Client: The target is an OsmC family protein from a Chloroflexota bacterium: MDAGLPSRRRRSMRPSLSHAARMSASSSTSSASWQAWRSKARMSPDDLVINRVRSASTSTPGRALNKVRDHQLVIDEPTHLGGPGEQITPAEAFLAGVSACGVLLVQGRARDAGVRLEQVEVNIEAVRHRSDTSVFQRIDMLFRLSGPSEAEAIDLVEHYKNH

The starting minibinder is: MKKRKAFSVTSRRSREPLDEDDEKGKPRYVYIYQLTYERGDVPEEELENYSPIQKLFDAANEKGLRFS

A model of the two together, with the target as the first chain:
């Protein structure tokens, strides 16, 4: 069963040394002390979460291609700003990250608290004045939960609100 | 006494019955919880206790994120 395969193998850090020790000047900086310092300085890479996104122009003006690992997301400027207006906009991509996080945090809290959650949906709306679209004035997030009791639903969303 | 623009949060709750009853014939509900983050003048001392999402929305307006 593919989903149950615990095959995630933790890769040990690669030794960074390769050909460095052949120089006669290497006696002043022994490779052992250099590697020990690097290993100690690098002992914390497991304490970091690193996310990388590459965004690039395309041959279509006002269209950016975003790559994350082996996934892609196209983002367009809207037509009133000279873009194609066919894909989601930068503002919509930002809001989708926020609303998806709302879904996932509620699910995680429900799991940790033993709450039966049948479904959670988050709708998000951001409001700006037409005269100044650089400033969000209001952001509404509407959570719809089925499965929990009323008290449980309050706890789930309050967890999101406060964390 | 000093104030700056920032997002405060309020909430509103309601529920909607589902078309189906539970196994005991009682109504089932979808619970609705709305969070409204609204830009306004906020005393600066309150900002240090802001949640991560309030800080994110404040940052989106101030300098780093100008969305089209």
């Amino acid at each position: 069963m593919d989903a149950g395969l615990p095959s995630r193998r933790r890769r040990s850090m690669r030794p960074s040394l390769s050909h460095a020790a052949r120089m006669s000047a290497s006696s002043s900086t022994s490779s052992a002390s250099w590697q020990a310092w690097r290993s100690k300085a690098r002992m914390s890479p497991d304490d970091l979460v690193i996310n990388r996104v590459r965004s690039a122009s395309t041959s279509t003006p006002g269209r950016a291609l975003n790559k994350v690992r082996d996934h892609q997301l196209v983002i367009d400027e809207p037509t009133h700003l000279g873009g194609p207006g066919e894909q989601i906009t930068p503002a919509e991509a930002f809001l989708a990250g926020v609303s998806a996080c709302g879904v996932l945090l509620v699910q995680g809290r429900a799991r940790d608290a033993g709450v039966r959650l049948e479904q959670v949906e988050v709708n998000i709306e951001a409001v700006r004045h037409r005269s100044d679209t650089s400033v969000f004035q209001r952001i509404d997030m509407l959570f719809r939960l089925s499965g929990p009791s009323e008290a449980e639903a309050i706890d789930l969303v309050e967890h999101y609100k406060n964390h | 006494m000093k104030k700056r623009k920032a997002f405060s949060v309020t909430s509103r709750r309601s529920r909607e019955p589902l078309d189906e009853d539970d196994e005991k014939g009682k109504p089932r509900y979808v619970y609705i919880y709305q969070l409204t983050y609204e830009r306004g003048d906020v005393p600066e001392e309150e900002l240090e206790n802001y949640s991560p999402i309030q800080k994110l929305f404040d940052a989106a307006n101030e300098k780093g994120l100008r969305f089209s």

Consultant: None of these binders has been made or tested, so every structure and outcome here is a prediction.

Client: Is Ala60→Ile in the binder bad news for binding?

Consultant: No, the prediction is neutral. On the binder's second helix, alanine only grazes the target's Phe94, while the larger isoleucine reaches both Phe94 and Phe136. Binder Leu56 loses Phe94, however, which may cancel the gain. The parent stays.

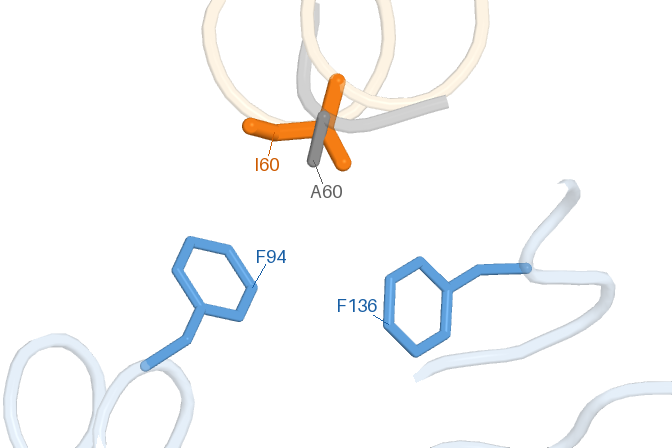
Ala60→Ile beside target Phe94 and Phe136, with the old side chain gray, the new one orange and target residues blue. In every panel, a dashed line is a polar contact in that particular model; the text counts only contacts that most of the models share.

Client: What would you expect Tyr37→Phe to do?

Consultant: Probably nothing to binding, so the parent stands. This residue on the binder's second strand keeps its backbone hydrogen bond to target Ile139. Without the hydroxyl, the ring also settles against target Ile139 and Met141, a reasonable hydrophobic match that brings no clear benefit.

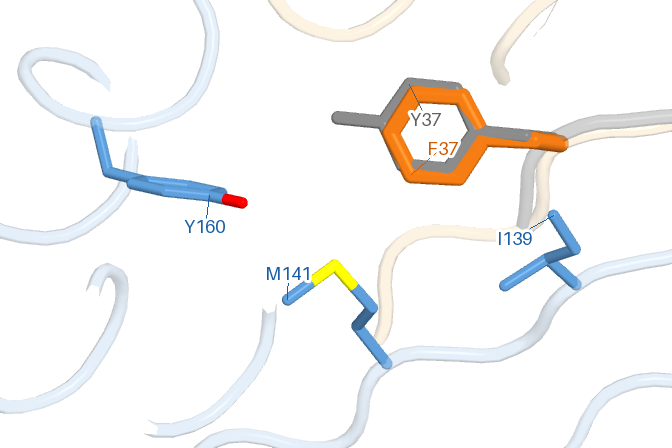
Tyr37→Phe with target Ile139, Met141 and Tyr160.

Client: Are Arg13→Lys, Pro52→Ala and Ile53→Leu an upgrade over the parent?

Consultant: No, they are a large predicted downgrade. Arg13, on the first strand, touches target Ile154 and forms a salt bridge with Glu158; lysine holds neither. On the second helix, Ala52 mostly gives up proline's contact with target His163, although Leu53 gains Tyr160. Binder Phe7 and Val9 also lose their contacts, so the first strand may be loosening.

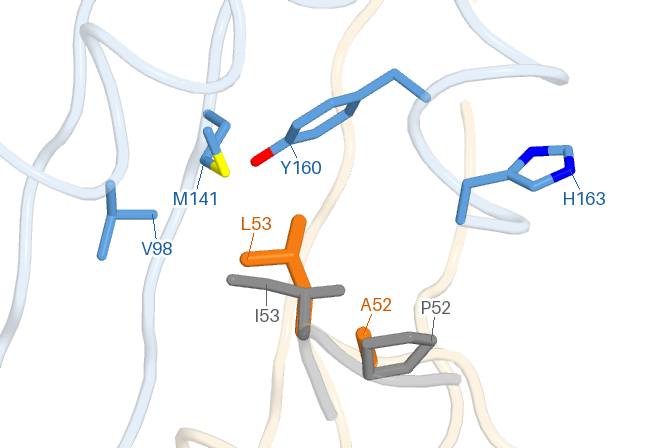
Ile53→Leu and Pro52→Ala with target Val98, Met141, Tyr160 and His163.

Client: Do Tyr33→Glu, Asp41→Glu and Ala60→Val spell trouble?

Consultant: No, predicted binding improves, and this variant becomes the parent. Glu33 keeps the second strand's backbone bond to target Phe143 and its contact with Val157, but loses tyrosine's contacts with Ile154 and Glu158. Position 41 has no steady partner either way. Val60 reaches target Phe94 and Phe136, which looks favorable, but isoleucine did that without benefit, so no single replacement can take the credit.

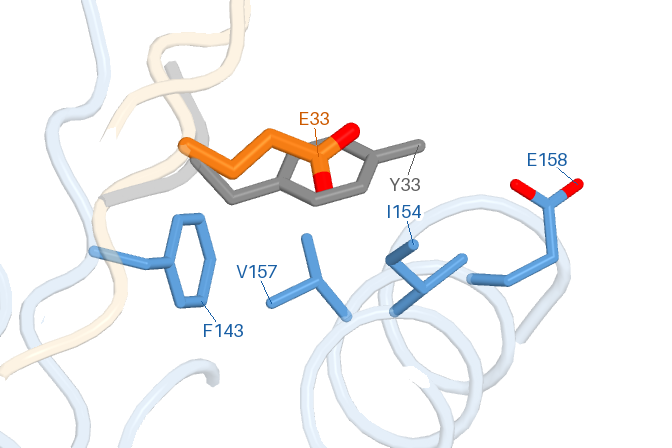
Tyr33→Glu with target Phe143, Ile154, Val157 and Glu158.

Client: What should I expect from Arg28→Tyr, Gln34→Asn and Phe57→Tyr?

Consultant: Probably weaker binding, so we keep the parent. In a binder loop, Tyr28 trades arginine's salt bridge with target Glu118 for hydrogen bonds to Glu118 and the Gly147 backbone. The shorter Asn34 scarcely reaches target Leu142. Tyr57 keeps Val98 and Ile139 as partners but brings a hydroxyl to a hydrophobic patch. Any of these could contribute.

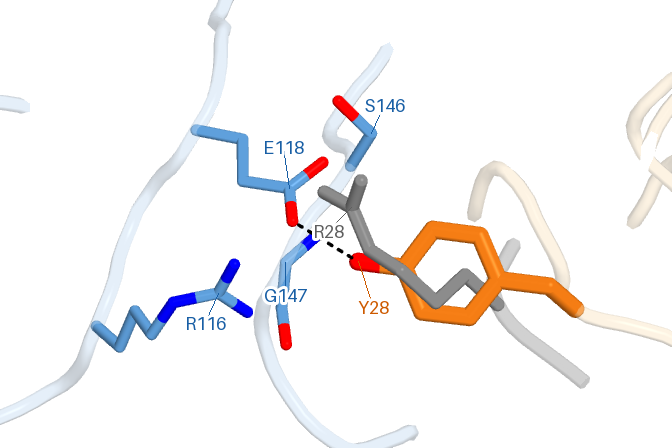
Arg28→Tyr with target Arg116, Glu118, Ser146 and Gly147.

Client: Would Tyr31→Phe, Ile32→Trp and Phe67→Tyr be an upgrade?

Consultant: No, they are a predicted downgrade. On the second strand, Phe31 keeps the backbone bond to target Leu145 and contacts with Ser149, Glu150 and Ala153, while Trp32 still lies against Leu142 and Arg144. Near the binder's end, Tyr67 loses target Phe94, and binder Gln34 and Arg66 also lose contacts. Others appear elsewhere, so the cause is uncertain.

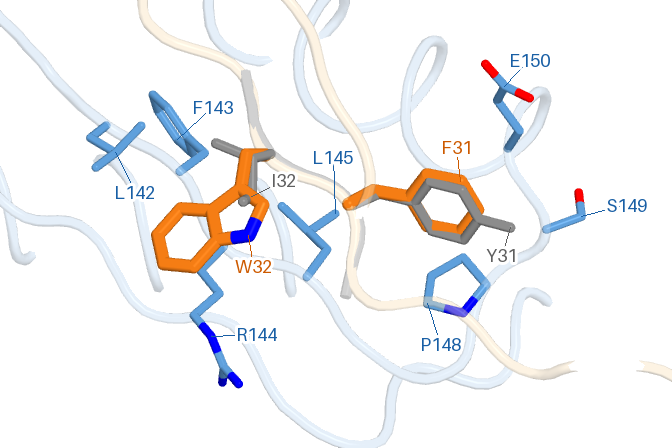
Tyr31→Phe and Ile32→Trp with target Leu142, Phe143, Arg144, Leu145, Pro148, Ser149 and Glu150.

Client: Is Arg39→Tyr bad news?

Consultant: No, it is good news: predicted binding rises, and this is the new parent. Both residues, on the second strand, lie against target Val135 and Gln137 and share a backbone hydrogen bond with Gln137. The unchanged contacts don't explain the gain, though an uncharged polar ring may suit this surface better than a flexible, charged chain.

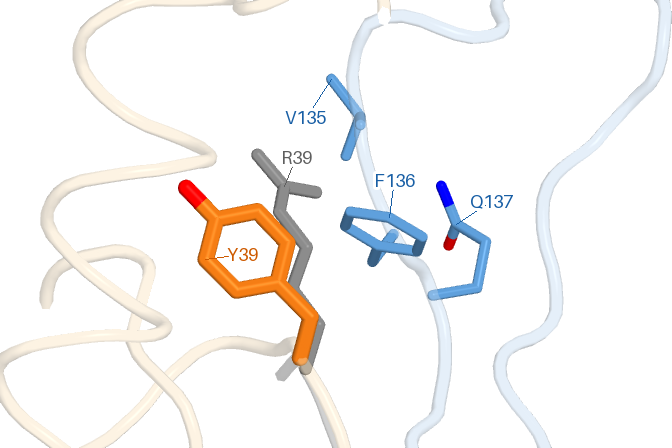
Arg39→Tyr with target Val135, Phe136 and Gln137.

Client: What would Gln34→Leu, Tyr37→Glu and Arg66→Met do to binding?

Consultant: Probably weaken it greatly, so the parent stays. Leu34 leaves target Leu142 and takes up the Met141 backbone bond and the contacts with Phe143, Tyr160 and Lys161 that normally belong to binder Leu35. That suggests the strand has slipped out of register. Glu37 loses its backbone bond to target Ile139 and the hydrophobic contacts there, while Met66 still touches Ser134.

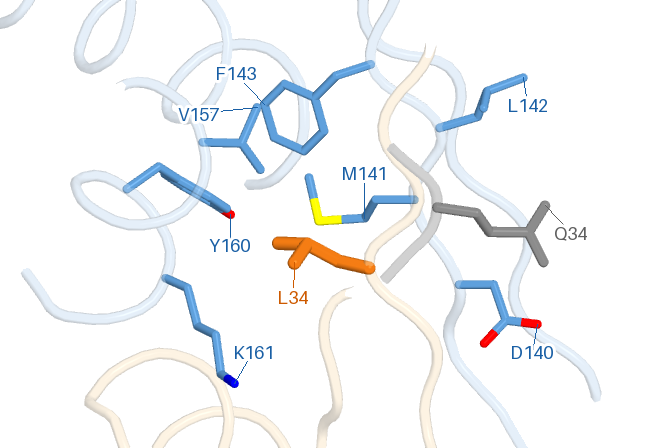
Gln34→Leu with target Asp140, Met141, Leu142, Phe143, Val157, Tyr160 and Lys161.

Client: Does Glu38→Lys improve on the parent?

Consultant: No, it is a sideways move in the prediction, and is left behind. Either side chain on this strand position only brushes target Gln137, so reversing the charge probably has little to act on.

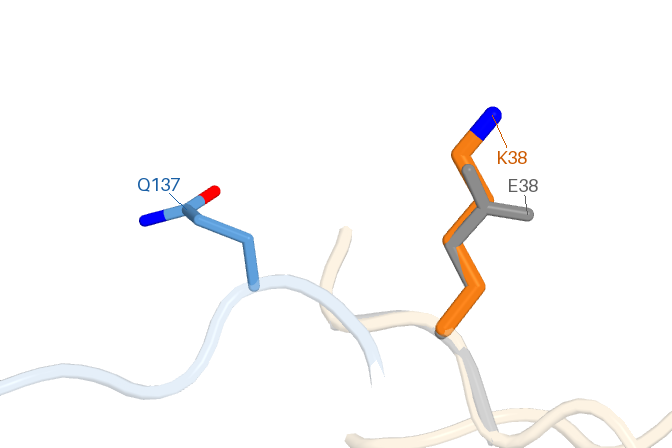
Glu38→Lys with target Gln137.

Client: Does Arg66→Pro hurt?

Consultant: No, predicted binding holds level, and the parent stands. Proline touches target Ser134 just as arginine does. This binder loop apparently needs no positive charge here and tolerates a more rigid backbone.

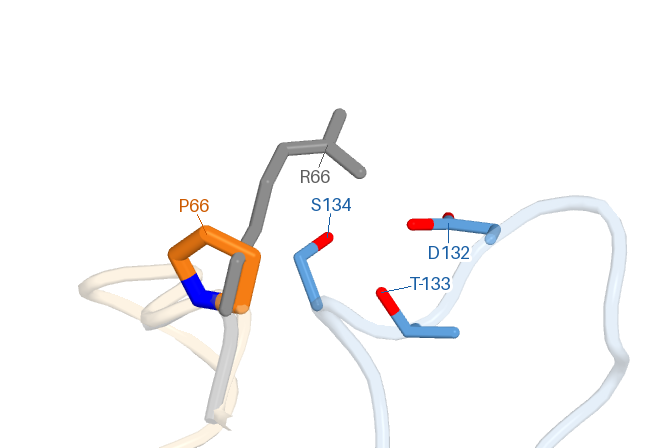
Arg66→Pro with target Asp132, Thr133 and Ser134.

Client: What effect would you expect from Ile32→Phe?

Consultant: Probably none, so isoleucine stays. The ring covers the same target residues, Leu142 and Arg144. Meanwhile binder Glu16 loses its salt bridge to Arg144, and Gln34 moves from target Leu142 to Asp140. Extra bulk seems to rearrange the neighbors without a net gain.

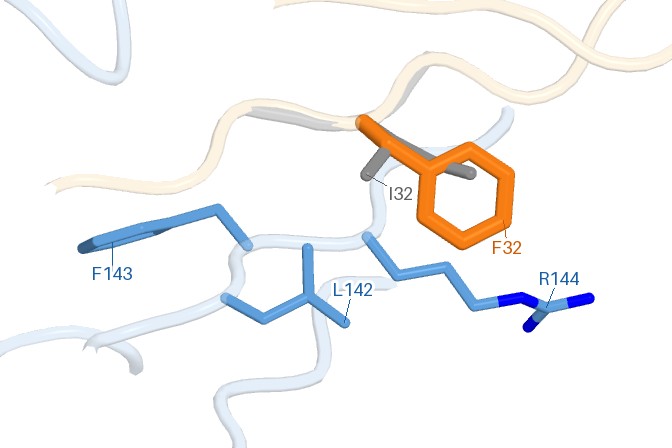
Ile32→Phe with target Leu142, Phe143 and Arg144.

Client: Are Asp21→Lys, Glu48→Lys and Pro52→Ser an upgrade?

Consultant: No, they are predicted to be a sideways move, and none is kept. Positions 21, in a loop, and 48, in the first helix, have no steady target contact. Ser52 exchanges proline's contact with target His163 for a hydrogen bond to its backbone. Target Glu158 gains a salt bridge with binder Arg13 but also sits near the like charge of Glu33, and these may offset each other.

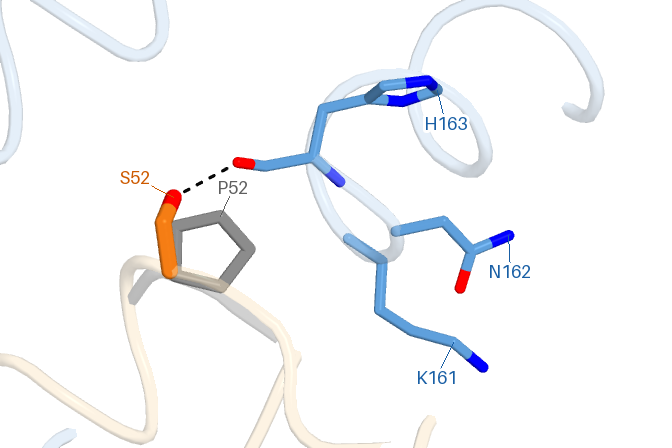
Pro52→Ser with target Lys161, Asn162 and His163.

Client: Is Tyr39→Phe bad news for binding?

Consultant: Yes, predicted binding suffers, so tyrosine stays. Phenylalanine keeps the contacts with target Val135 and Gln137, including the backbone bond. Since only the hydroxyl is removed, a ring alone appears insufficient, although no specific contact explains why the hydroxyl helps.

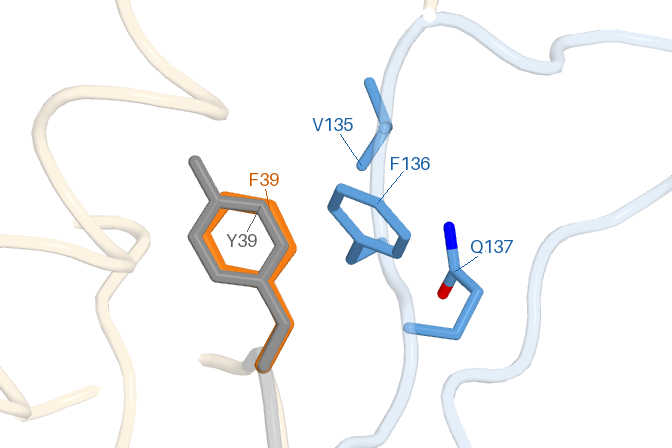
Tyr39→Phe with target Val135, Phe136 and Gln137.

Client: What do you expect Leu65→Gln to do?

Consultant: Probably nothing, leaving the parent in place. This loop residue only skims target Thr133 and Ser134 in either form, which may be why hydrophobic and polar side chains serve equally.

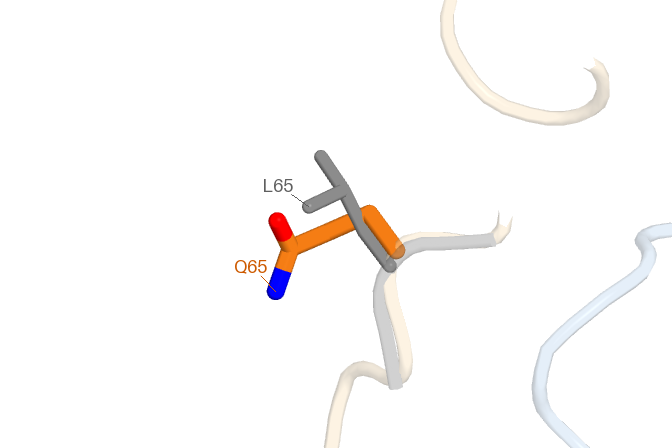
Leu65→Gln, with no target residue close enough to be drawn.

Client: Would Arg13→Tyr, Tyr31→His and Asn61→Ser beat the parent?

Consultant: No, the prediction is a downgrade. Tyr13 keeps target Ile154 and adds Glu150, while His31 keeps tyrosine's contacts and adds a hydrogen bond to the Pro148 backbone. On the second helix, Ser61 retains the hydrogen bond to target Phe136's backbone but no longer nestles against that residue. This loss, or binder Glu33 nearing target Glu158, might outweigh the additions.

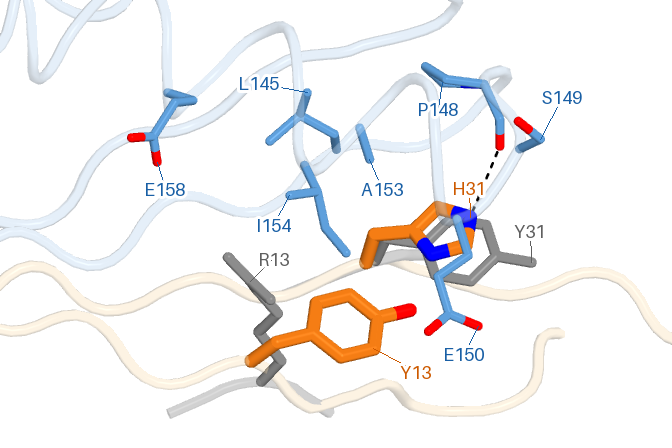
Tyr31→His and Arg13→Tyr with target Leu145, Pro148, Ser149, Glu150, Ala153, Ile154 and Glu158.

Client: Are Tyr31→Asn, Leu35→Pro and Phe57→Tyr bad news?

Consultant: Yes, predicted binding falls sharply, and the parent stays. Asn31 loses the backbone bond to target Leu145 and the contacts around Ala153, bonding to Arg144 instead. Pro35 has no backbone amide hydrogen to donate, and loses both the pairing with target Met141 and leucine's hold on Phe143 and Tyr160. Tyr57 drops target Phe94. Broken strand pairing is the likeliest cause, though the replacements aren't separated.

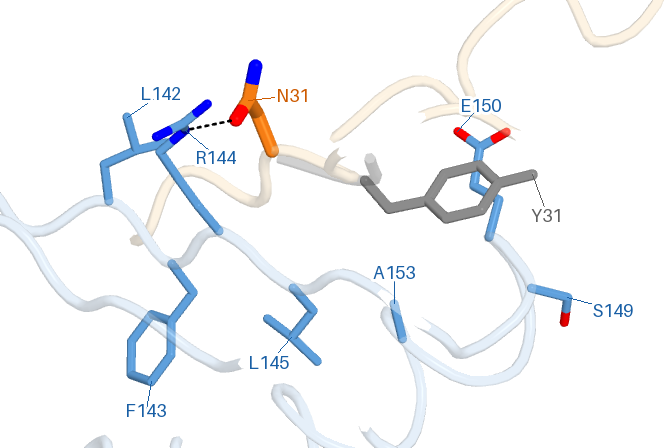
Tyr31→Asn with target Leu142, Phe143, Arg144, Leu145, Ser149, Glu150 and Ala153.

Client: How would you expect Phe67→Leu to affect binding?

Consultant: Probably very little, and it is not carried forward. Leucine loses target Pro90 but keeps Ala91, Phe94, Phe136 and the backbone hydrogen bond to Arg128. This hydrophobic site apparently doesn't require an aromatic ring.

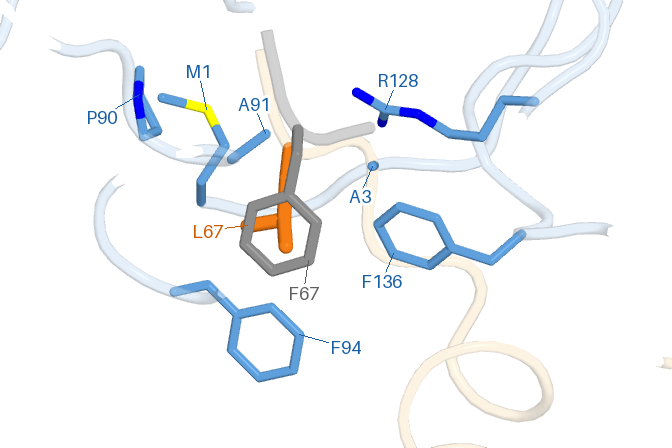
Phe67→Leu with target Met1, Ala3, Pro90, Ala91, Phe94, Arg128 and Phe136.

Client: Is Gln34→Arg an upgrade?

Consultant: No, it is predicted to be level with the parent, which stays. Arginine rests against target Leu142 as glutamine does, probably through its carbon chain, and its charge finds no salt bridge.

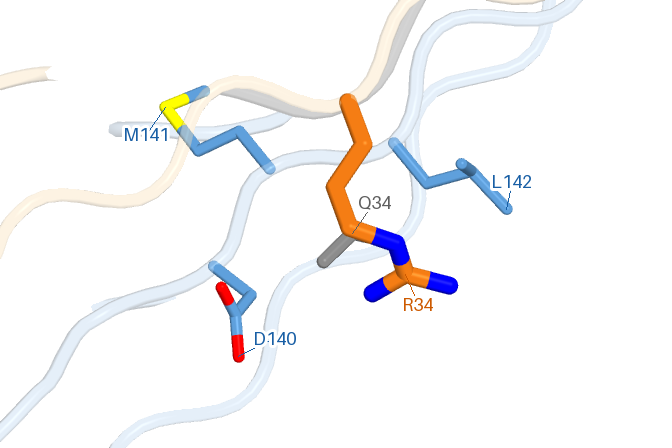
Gln34→Arg with target Asp140, Met141 and Leu142.

Client: Do Thr36→Gln, Tyr37→Leu and Phe67→Met harm binding?

Consultant: No, the prediction is neutral, and the parent stands. Gln36 keeps target Arg138 but loses threonine's hydrogen bond to Asp140. Leu37 gives up Met141 while keeping Ile139 and the backbone bond. Met67, like leucine, loses only Pro90. With the strand still paired and both hydrophobic sites occupied, these losses seem tolerable.

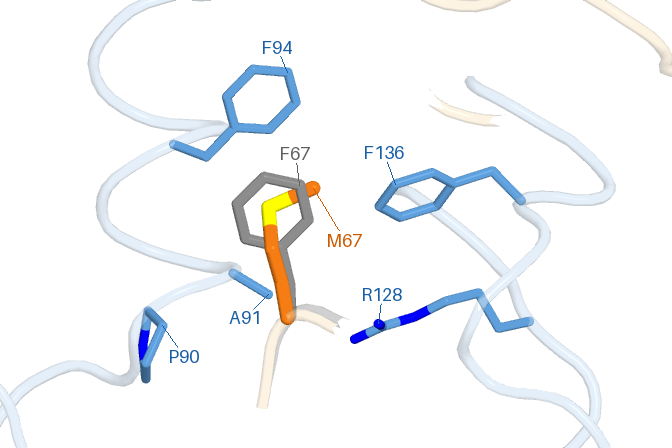
Phe67→Met with target Pro90, Ala91, Phe94, Arg128 and Phe136.

Client: Which design comes out best overall?

Consultant: The one carrying Tyr33→Glu, Arg39→Tyr, Asp41→Glu and Ala60→Val, which has a confidently modelled interface and better predicted binding than the start: MKKRKAFSVTSRRSREPLDEDDEKGKPRYVYIEQLTYEYGEVPEEELENYSPIQKLFDAVNEKGLRFS

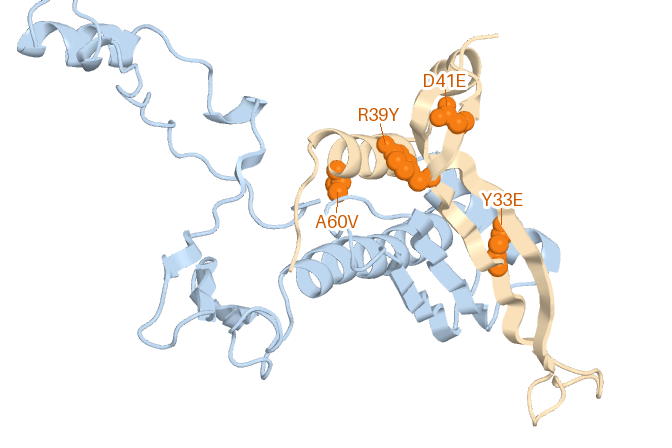
The whole final complex, with the target pale blue, the binder pale orange and side chains that differ from the start as orange spheres.

Client: What does this target want from a binder?

Consultant: The predictions favor a strand paired in register with the target's, through backbone bonds from binder positions 31, 33, 35, 37 and 39 to target Leu145, Phe143, Met141, Ile139 and Gln137. They favor tyrosine at 39 over arginine or phenylalanine, the clearest single preference. The best design also has tyrosine at 31 and leucine at 35, while 32 and 37 accept other hydrophobic residues.

A second anchor covers the hydrophobic patch around target Phe94 and Phe136, using binder Leu56, Phe57, Val60, Asn61 and a sizeable nonpolar residue at 67. Positions 38, 65 and 66 appear permissive.

The predictions argue against disturbing the strand, as in the variants with Pro35 and Asn31 or with Leu34 and Glu37. They also suggest caution with tyrosine at 57 or 67 and with replacing Arg13 or Arg28, although those warnings all come from combined replacements.